User: The target is a coenzyme Q-binding protein COQ10 START domain-containing protein from Pseudomonadota.

Target sequence: MPTLHHTEIISLPSLKLYEIITDVEKYPEFLPWCLSAVLLEKTDTRMIADLCIGASSFKGTFRSSISLTPCSKVEVNYGDTSKNTPSHNISFKHLYTRWSLEELSSHETRVDFYVDFSLSSWILNKMMESVFDKAGHTMIKAFKKRAHTYG

Starting minibinder: PPPRLTAEEIEEIKDELRELFEAFLRELERERERAREEGDEEGVREIEELGRAAEFLYIILNQLLVVMQQPAQ

Backbone model:
């Protein structure tokens, strides 16, 4: 099952990072291939949003069920919003992300990011693993090069 | 404190991810056309599922990069 887990220290207070991560309605302004975002529900501890995505060939709508711990944690479970029972969701068997924020000082926050997913069939998982592993390697290689350069 | 990736380095990662995912999606488009020509309706549906999943994962990875780019350098 493909996963990505990354920790980074960012020179911003946790409130600012939390606001960036949770400002779902602005996602289409800065995330490529996110066509629209509609908030369906928002409280201090949860949000539900529908994201319309796609470059041009594979458009879809995903419902984000978001659990919030203000300034500290954002957990997202994603699902296909097409009308069907849960047993007919064939886009992702599951897709989960987690942001954990630990404020280290008034101007520094440790950000921990985690994602894991599975698709409906083993063949689809194998095909996706290939591209996701390459993407993860690209990112980790850059992270390690930076660490080596400074230390 | 550990050093940060520069805005330029993050843009390079974004470019590499874009090229990777675009190449993957172009291959899926070709496979979908073949499945359509063969009348393989289940194959078309599976390819579309995979394409949507890939596009969404690309969005998620870009979200991480945007957070790491803060503040912009």
């Amino acid at each position: 099952m493909p996963t990505l887990h990354h920790t980074e220290i960012i020179s911003l207070p946790s409130l600012k990072l939390y606001e960036i991560i949770t400002d779902v309605e602005k996602y289409p302004e800065f995330l490529p291939w996110c066509l629209s975002a509609v908030l369906l529900e928002k409280t201090d501890t949860r949000m539900i949003a529908d994201l319309c995505i796609g470059a041009s060939s594979f458009k879809g709508t995903f419902r984000s069920s978001i659990s919030l711990t203000p300034c500290s944690k954002v957990e997202v479970n994603y699902g296909d919003t097409s009308k069907n029972t849960p047993s007919h969701n064939i886009s992702f068997k599951h897709l989960y992300t987690r942001w954990s924020l630990e404020e280290l000082s008034s101007h520094e926050t440790r950000v921990d990011f985690y994602v894991d997913f599975s698709l409906s069939s083993w063949i689809l998982n194998k095909m996706m693993e290939s591209v996701f592993d390459k993407a993860g390697h690209t990112m980790i290689k850059a992270f390690k090069k930076r660490a080596h350069t400074y230390g | 404190p550990p050093p940060r990736l520069t805005a330029e380095e993050i843009e390079e990662i974004k470019d590499e991810l874009r090229e990777l995912f675009e190449a993957f999606l172009r291959e899926l488009e070709r496979e979908r056309e073949r499945a359509r020509e063969e009348g393989d309706e289940e194959g078309v549906r599976e390819i579309e599922e995979l394409g949507r999943a890939a596009e969404f994962l690309y969005i998620i990875l870009n979200q991480l990069l945007v957070v790491m780019q803060q503040p912009a350098q």

All structures and binding effects here are computed rather than measured, and may be mistaken.

Assess whether Leu5Lys, Leu50Thr and Ile59Tyr in the binder damage binding.

Reply: They do; predicted binding suffers, and the starting design remains the incumbent. Lys5 loses leucine's contacts with the target's Phe143 and Arg146, while Thr50 keeps target Leu124 but loses Met127 and Met128. The larger Tyr59 trades target Trp33 for Tyr27 and Leu51. Lost hydrophobic packing is a plausible cause, though no mutation is isolated.

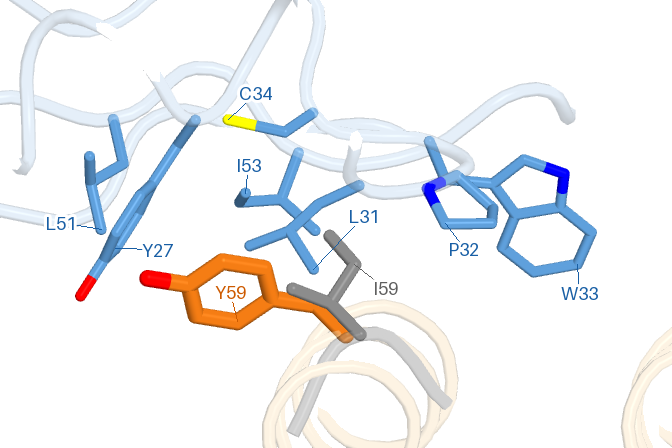
Ile59Tyr near target Tyr27, Leu31 and Trp33, with the old side chain gray, the new one orange and target residues blue. Throughout, dashed lines are the polar contacts of just the one model drawn; the description keeps to bonds found in a majority of the models.

User: How's binding affected by Arg32Ser, Leu61Phe and Val66Pro?

Reply: Very negatively, in the prediction. Ser32 loses arginine's hydrogen bond to the target's Ser57 backbone. Pro66 loses contact with target Phe30 and may distort the binder's second helix. Leu61 touches only target Phe132, whereas Phe61 also reaches Leu4, Ala135, Gly136 and Met139, which could mean crowding.

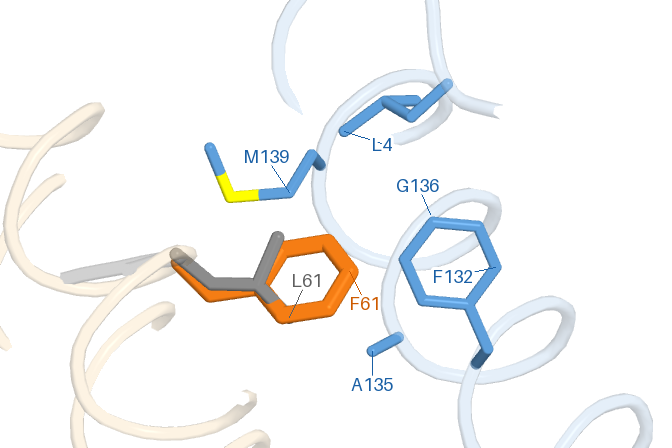
Leu61Phe beside target Leu4, Phe132, Ala135 and Met139.

User: If Arg4Val, Phe24Met and Ala53Thr were made, would binding suffer?

Reply: Yes, predicted binding would suffer badly. In the binder's opening loop, Val4 gives up a hydrogen bond to the target's Ile9 backbone and makes a backbone bond to Arg146. Met24 keeps target Val131 and adds Met128. Thr53 only grazes target Phe92 and Leu119, where alanine nestles; a polar, branched side chain may fit that oily spot poorly.

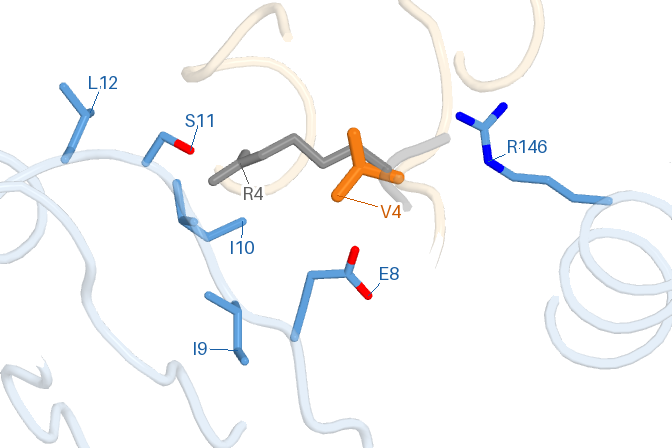
Arg4Val near target Ile9, Ile10 and Arg146.

User: What's the binding outcome of Tyr58Phe and Gln63His?

Reply: A predicted improvement, making this variant the incumbent. Both sit on the second helix. Binder Phe58 keeps tyrosine's contacts with the target's Pro32 and Trp33, and may suit those nonpolar rings better without the hydroxyl. His63 replaces a hydrogen bond to target Tyr27 with packing, keeps Leu31 and Trp99, and adds Ile21.

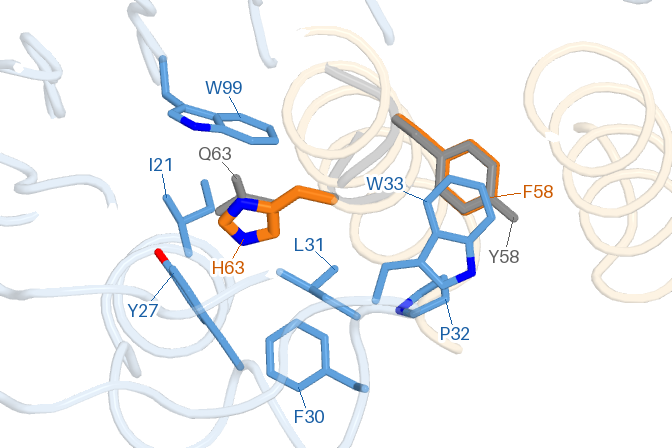
Gln63His and Tyr58Phe with target Tyr27, Pro32, Trp33 and Trp99.

User: Assess whether Arg52Val, Ala53Phe and Phe56Leu damage binding.

Reply: They don't; predicted binding improves, and all three join the incumbent. Val52 drops a hydrogen bond to the target's Ser91, keeps Phe58, Lys59 and Gly60, and adds Phe62. Binder Phe53 extends beyond target Phe92 and Leu119 to Leu95, Phe117 and Met128. Leu56 lets go of target Leu51 and Phe92 but retains Ile53, Phe62, Tyr78 and Leu95. Together they may fit this hydrophobic surface more comfortably.

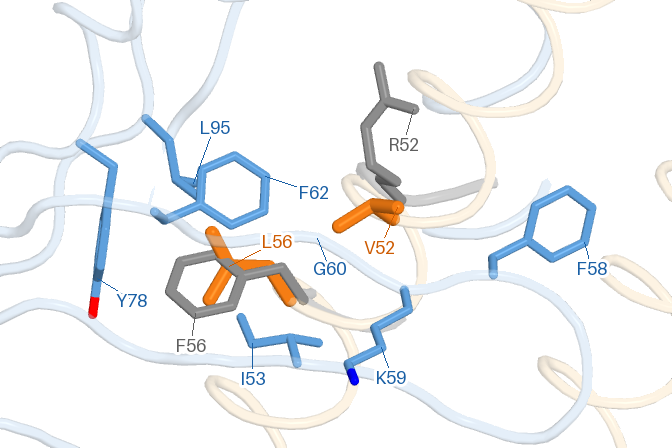
Arg52Val and Phe56Leu against target Ile53, Phe58, Phe62 and Tyr78.

User: How's binding affected by Glu9Ile and Leu61Ile?

Reply: It isn't, really, according to the prediction, so the incumbent stays. Position 9 is peripheral, brushing the target's Tyr150 before and Ala142 after. Ile61 is the same size as leucine and likewise rests against target Phe132.

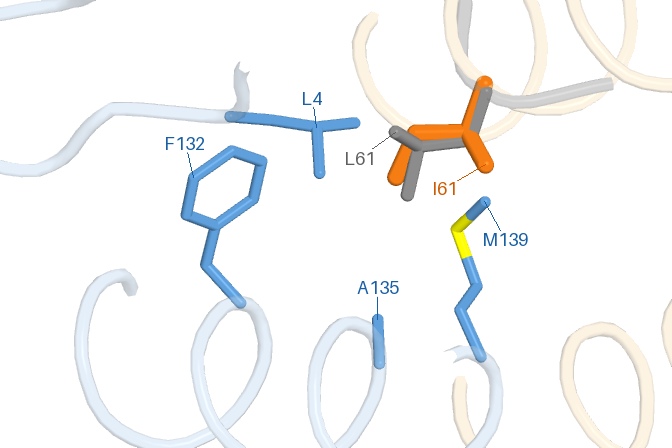
Leu61Ile beside target Phe132, Ala135 and Met139.

User: If Glu48Lys, Leu56Phe and Leu61Phe were made, would binding suffer?

Reply: Yes, it is expected to weaken, so none is kept. Lys48 lies against the target's Phe58 as glutamate does. Phe56 regains target Leu51, and Phe61 again spreads from Phe132 to Leu4, Ala135, Gly136 and Met139. The rings touch more of the target, but their bulk may strain the fit.

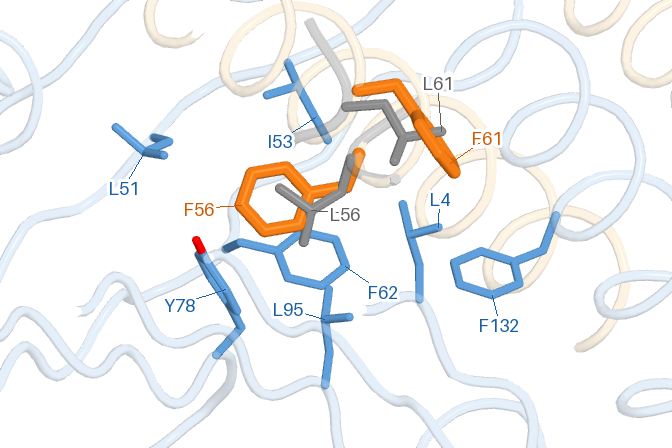
Leu56Phe and Leu61Phe with target Leu4, Leu51, Phe62 and Phe132.

User: What's the binding outcome of Arg4Lys, Leu20Arg and Ile59Glu?

Reply: A large predicted reduction. Position 4 makes only glancing contact with either residue here. Arg20 exchanges packing against the target's Val131, Lys134 and Ala135 for a hydrogen bond to Thr138. Glu59 hydrogen-bonds to the backbone of target Trp33 and Cys34, but brings a charge between Leu31 and Ile53. Those bonds may not repay the cost of taking a carboxylate out of water.

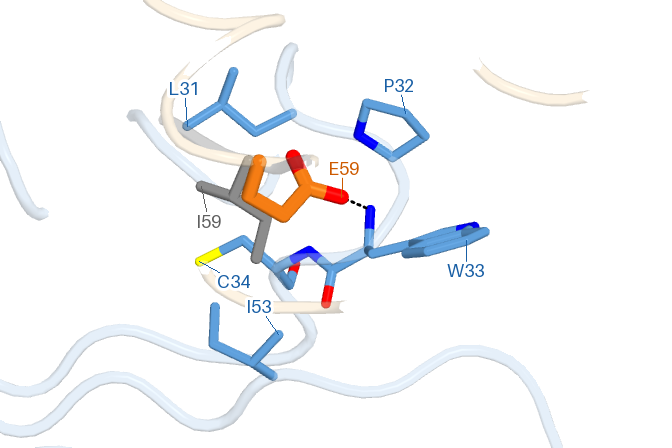
Ile59Glu among target Leu31, Trp33, Cys34 and Ile53.

User: Assess whether Ile47Met and Glu48Phe damage binding.

Reply: They don't; predicted binding is stable, and the incumbent stands. Met47 shifts from the target's Phe58 to Met127, while Phe48 takes over glutamate's contact with target Phe58. Binder Arg32 also loses its bond to target Ser57, which suggests that bond is dispensable.

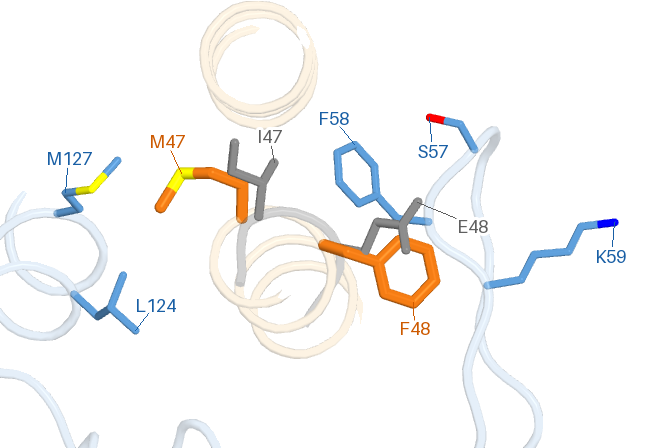
Glu48Phe and Ile47Met near target Phe58 and Met127.

User: How's binding affected by Glu46Gln and Phe53Ala?

Reply: Hardly at all, as modelled, and neither is adopted. Gln46 moves from the target's Ile90 to Leu124. Ala53 keeps target Phe92 but loses Leu95, Phe117, Leu119 and Met128. The contacts don't explain why that costs so little. It hints that the earlier gain owes more to Val52 or Leu56, though neither is tested alone.

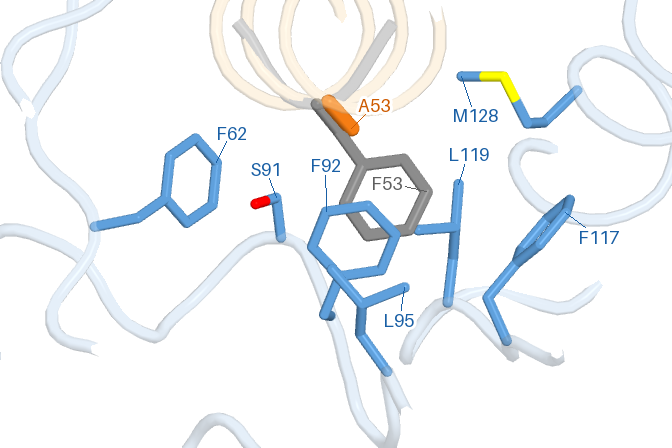
Phe53Ala with target Phe92, Leu95, Phe117, Leu119 and Met128.

User: If Leu57Ile and Ile59Thr were made, would binding suffer?

Reply: No, it would hold steady in the prediction, leaving the incumbent in place. Ile57 retains the target's Phe117, Met128 and Phe132 and adds Leu95. Thr59 keeps target Leu31, loses Trp33, Cys34 and Ile53, and hydrogen-bonds to the Pro32 backbone. Being compact and uncharged, threonine may be easier to accommodate than tyrosine or glutamate.

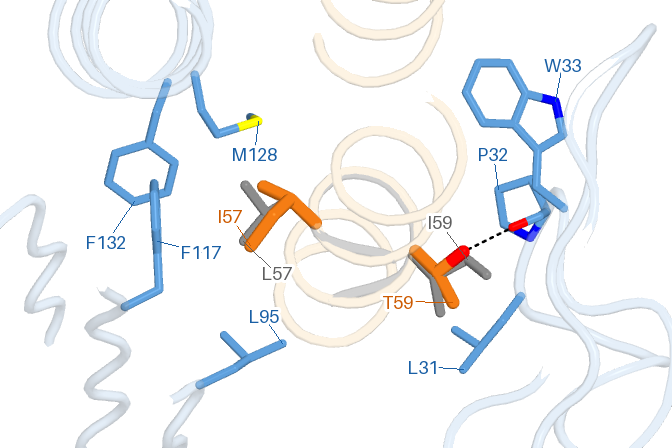
Ile59Thr and Leu57Ile with target Leu31, Pro32, Phe117 and Phe132.

User: What's the binding outcome of Glu16Asp, Arg32Lys and Glu42Gln?

Reply: No meaningful predicted shift, so the incumbent stays. The shorter Asp16 loosens contact with the target's Thr138. Lys32 loses the hydrogen bond to target Ser57 and only skims Phe58. Position 42 has no lasting contact either way. These polar positions seem to tolerate conservative swaps.

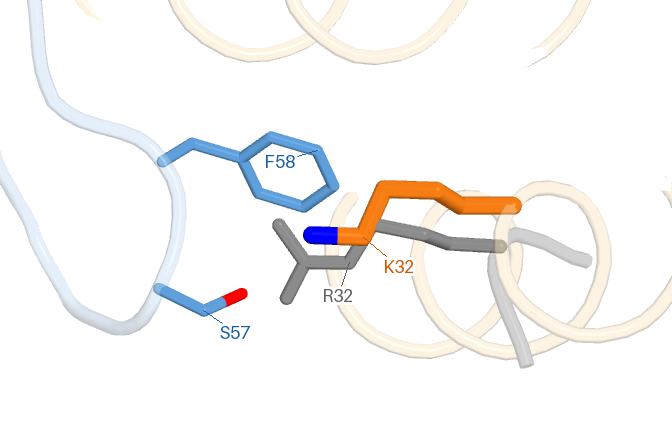
Arg32Lys beside target Ser57 and Phe58.

User: Assess whether Ile13Val, Ile47Val and His63Gln damage binding.

Reply: They don't; computed binding is about level, and none is carried forward. Val13 has a lighter hold on the target's Ala142, and Val47 still meets target Phe58. Gln63 restores the hydrogen bond to target Tyr27, adds one to the Ile21 backbone, and keeps Leu31 and Trp99. Either residue seems to serve at 63, which tentatively points to Tyr58Phe for the earlier improvement.

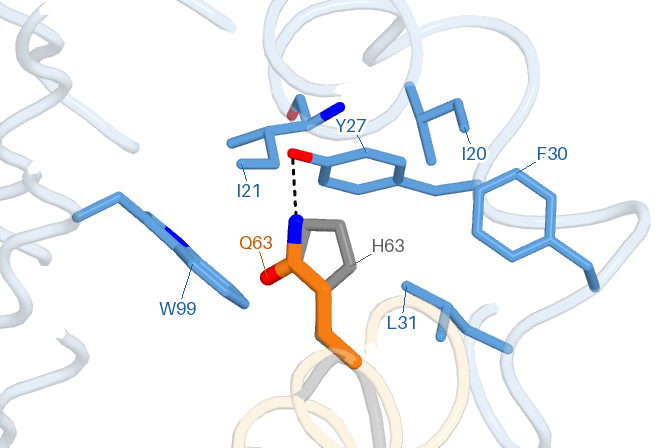
His63Gln among target Ile21, Tyr27, Leu31 and Trp99.

User: How's binding affected by Phe21His, Phe58Ile and Leu61Phe?

Reply: Negatively, by a wide predicted margin. His21 keeps the target's Trp33 but loses Ala135, and Ile58 keeps Trp33 but loses Pro32. Phe61 reaches past target Phe132 to Leu4, Ala135 and Met139. Weaker aromatic packing around Trp33 may matter, and every variant with Phe61 has fared worse, though always alongside other mutations.

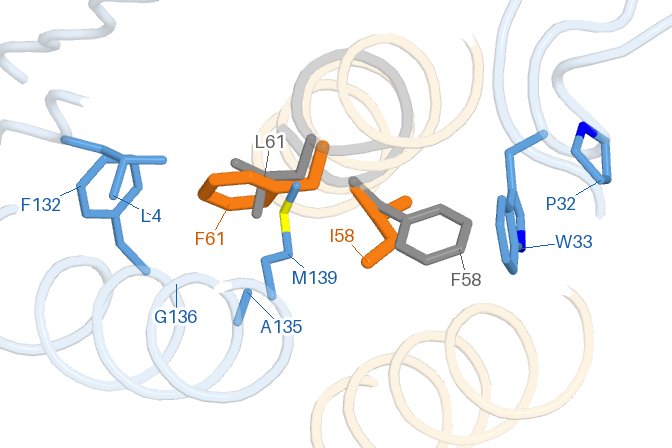
Leu61Phe and Phe58Ile with target Pro32, Trp33, Phe132 and Met139.

User: If Arg32Val, Glu49Gln and Val52Phe were made, would binding suffer?

Reply: Yes, predicted binding would drop. Val32 loses the target's Ser57 and Phe58. Gln49 gains contact with target Asn89 and a hydrogen bond to Ser91, where glutamate only brushes Ile90. Phe52 keeps target Gly60 and Phe62 but trades Phe58 and Lys59 for Ile53 and Ile90. Since looser contact at 32 is tolerated in other variants, the rigid ring at 52 is a reasonable suspect.

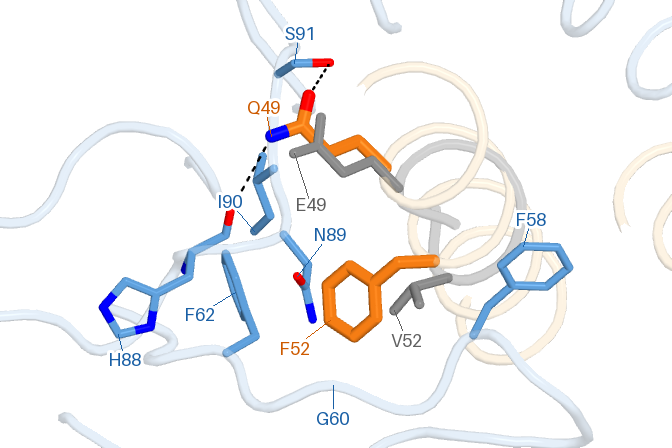
Val52Phe and Glu49Gln near target Phe58, Phe62, Ile90 and Ser91.

User: What's the binding outcome of Glu22Asp, Arg45Gln and Leu61Met?

Reply: No real change is predicted, and the incumbent remains. Asp22 draws back from the target's Trp33, and position 45 has no persistent contact before or after. Met61 keeps target Phe132 and adds Ala135 and Met139, perhaps flexing into space where phenylalanine is too stiff.

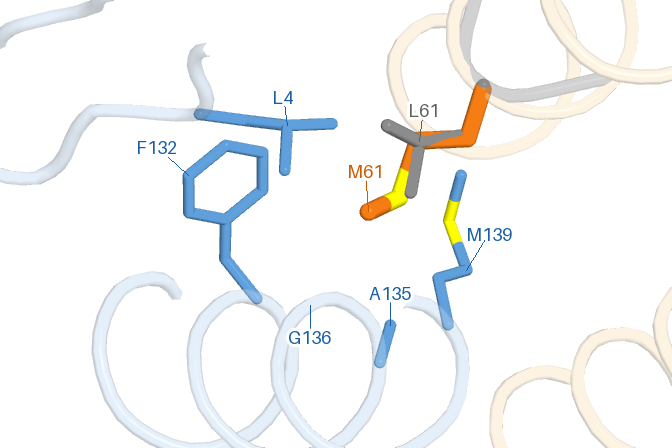
Leu61Met beside target Phe132, Ala135 and Met139.

User: Assess whether Leu20Asp and Glu29His damage binding.

Reply: They don't; predicted binding is stable, so the incumbent is unchanged. Asp20 loses the target's Val131 and Ala135 but forms a salt bridge with Lys134, which may compensate in a way arginine cannot. His29 loses the hydrogen bond to target Ser57 and only grazes Phe58.

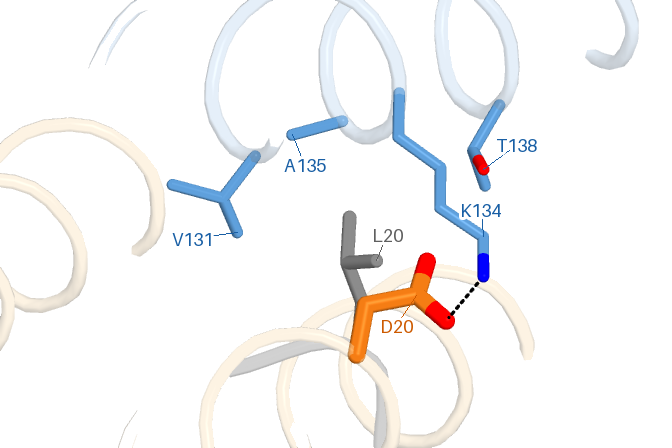
Leu20Asp near target Val131, Lys134 and Ala135.

User: Which design is best overall?

Reply: The incumbent carrying Arg52Val, Ala53Phe, Phe56Leu, Tyr58Phe and Gln63His. It is predicted to bind better than the start, with a confidently modelled interface.

Final sequence: PPPRLTAEEIEEIKDELRELFEAFLRELERERERAREEGDEEGVREIEELGVFAELLFIILNHLLVVMQQPAQ

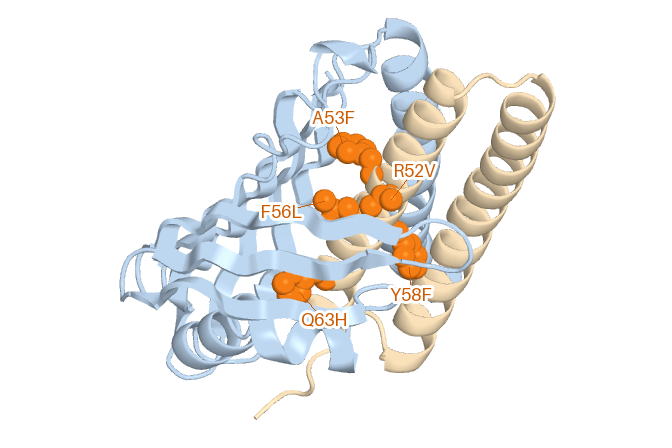
The final complex, with the target pale blue, the binder pale orange and side chains that differ from the start as orange spheres.

User: What does this target want from a binder?

Reply: The predictions favor a largely hydrophobic second helix whose side chains are sized to fit. They favor binder Val52 and Leu56 against the target's Phe62 and its neighbours, leucine or isoleucine at 57 against Phe117 and Phe132, and phenylalanine at 58 against Pro32 and Trp33. Position 59 takes isoleucine or threonine beside target Leu31, and 61 takes leucine, isoleucine or methionine beside Phe132. Histidine or glutamine serves at 63 near target Tyr27, and phenylalanine or alanine at 53 near Phe92.

Binder Arg4, Leu5, Phe21, Phe24, Leu50 and Val66 are safest kept, since each is replaced only in variants that fare worse. Position 20 accepts leucine, or aspartate paired with target Lys134. Peripheral positions such as 9, 16, 42 and 45 look forgiving.

The predictions disfavor phenylalanine at 61 most consistently. They also caution against a ring at 52 or 56, tyrosine or glutamate at 59, threonine at 53, arginine at 20, serine or valine at 32, and proline at 66, though all these appear only in combinations. Extra contacts or hydrogen bonds alone do not reliably improve predicted binding; shape and chemical fit seem to matter more.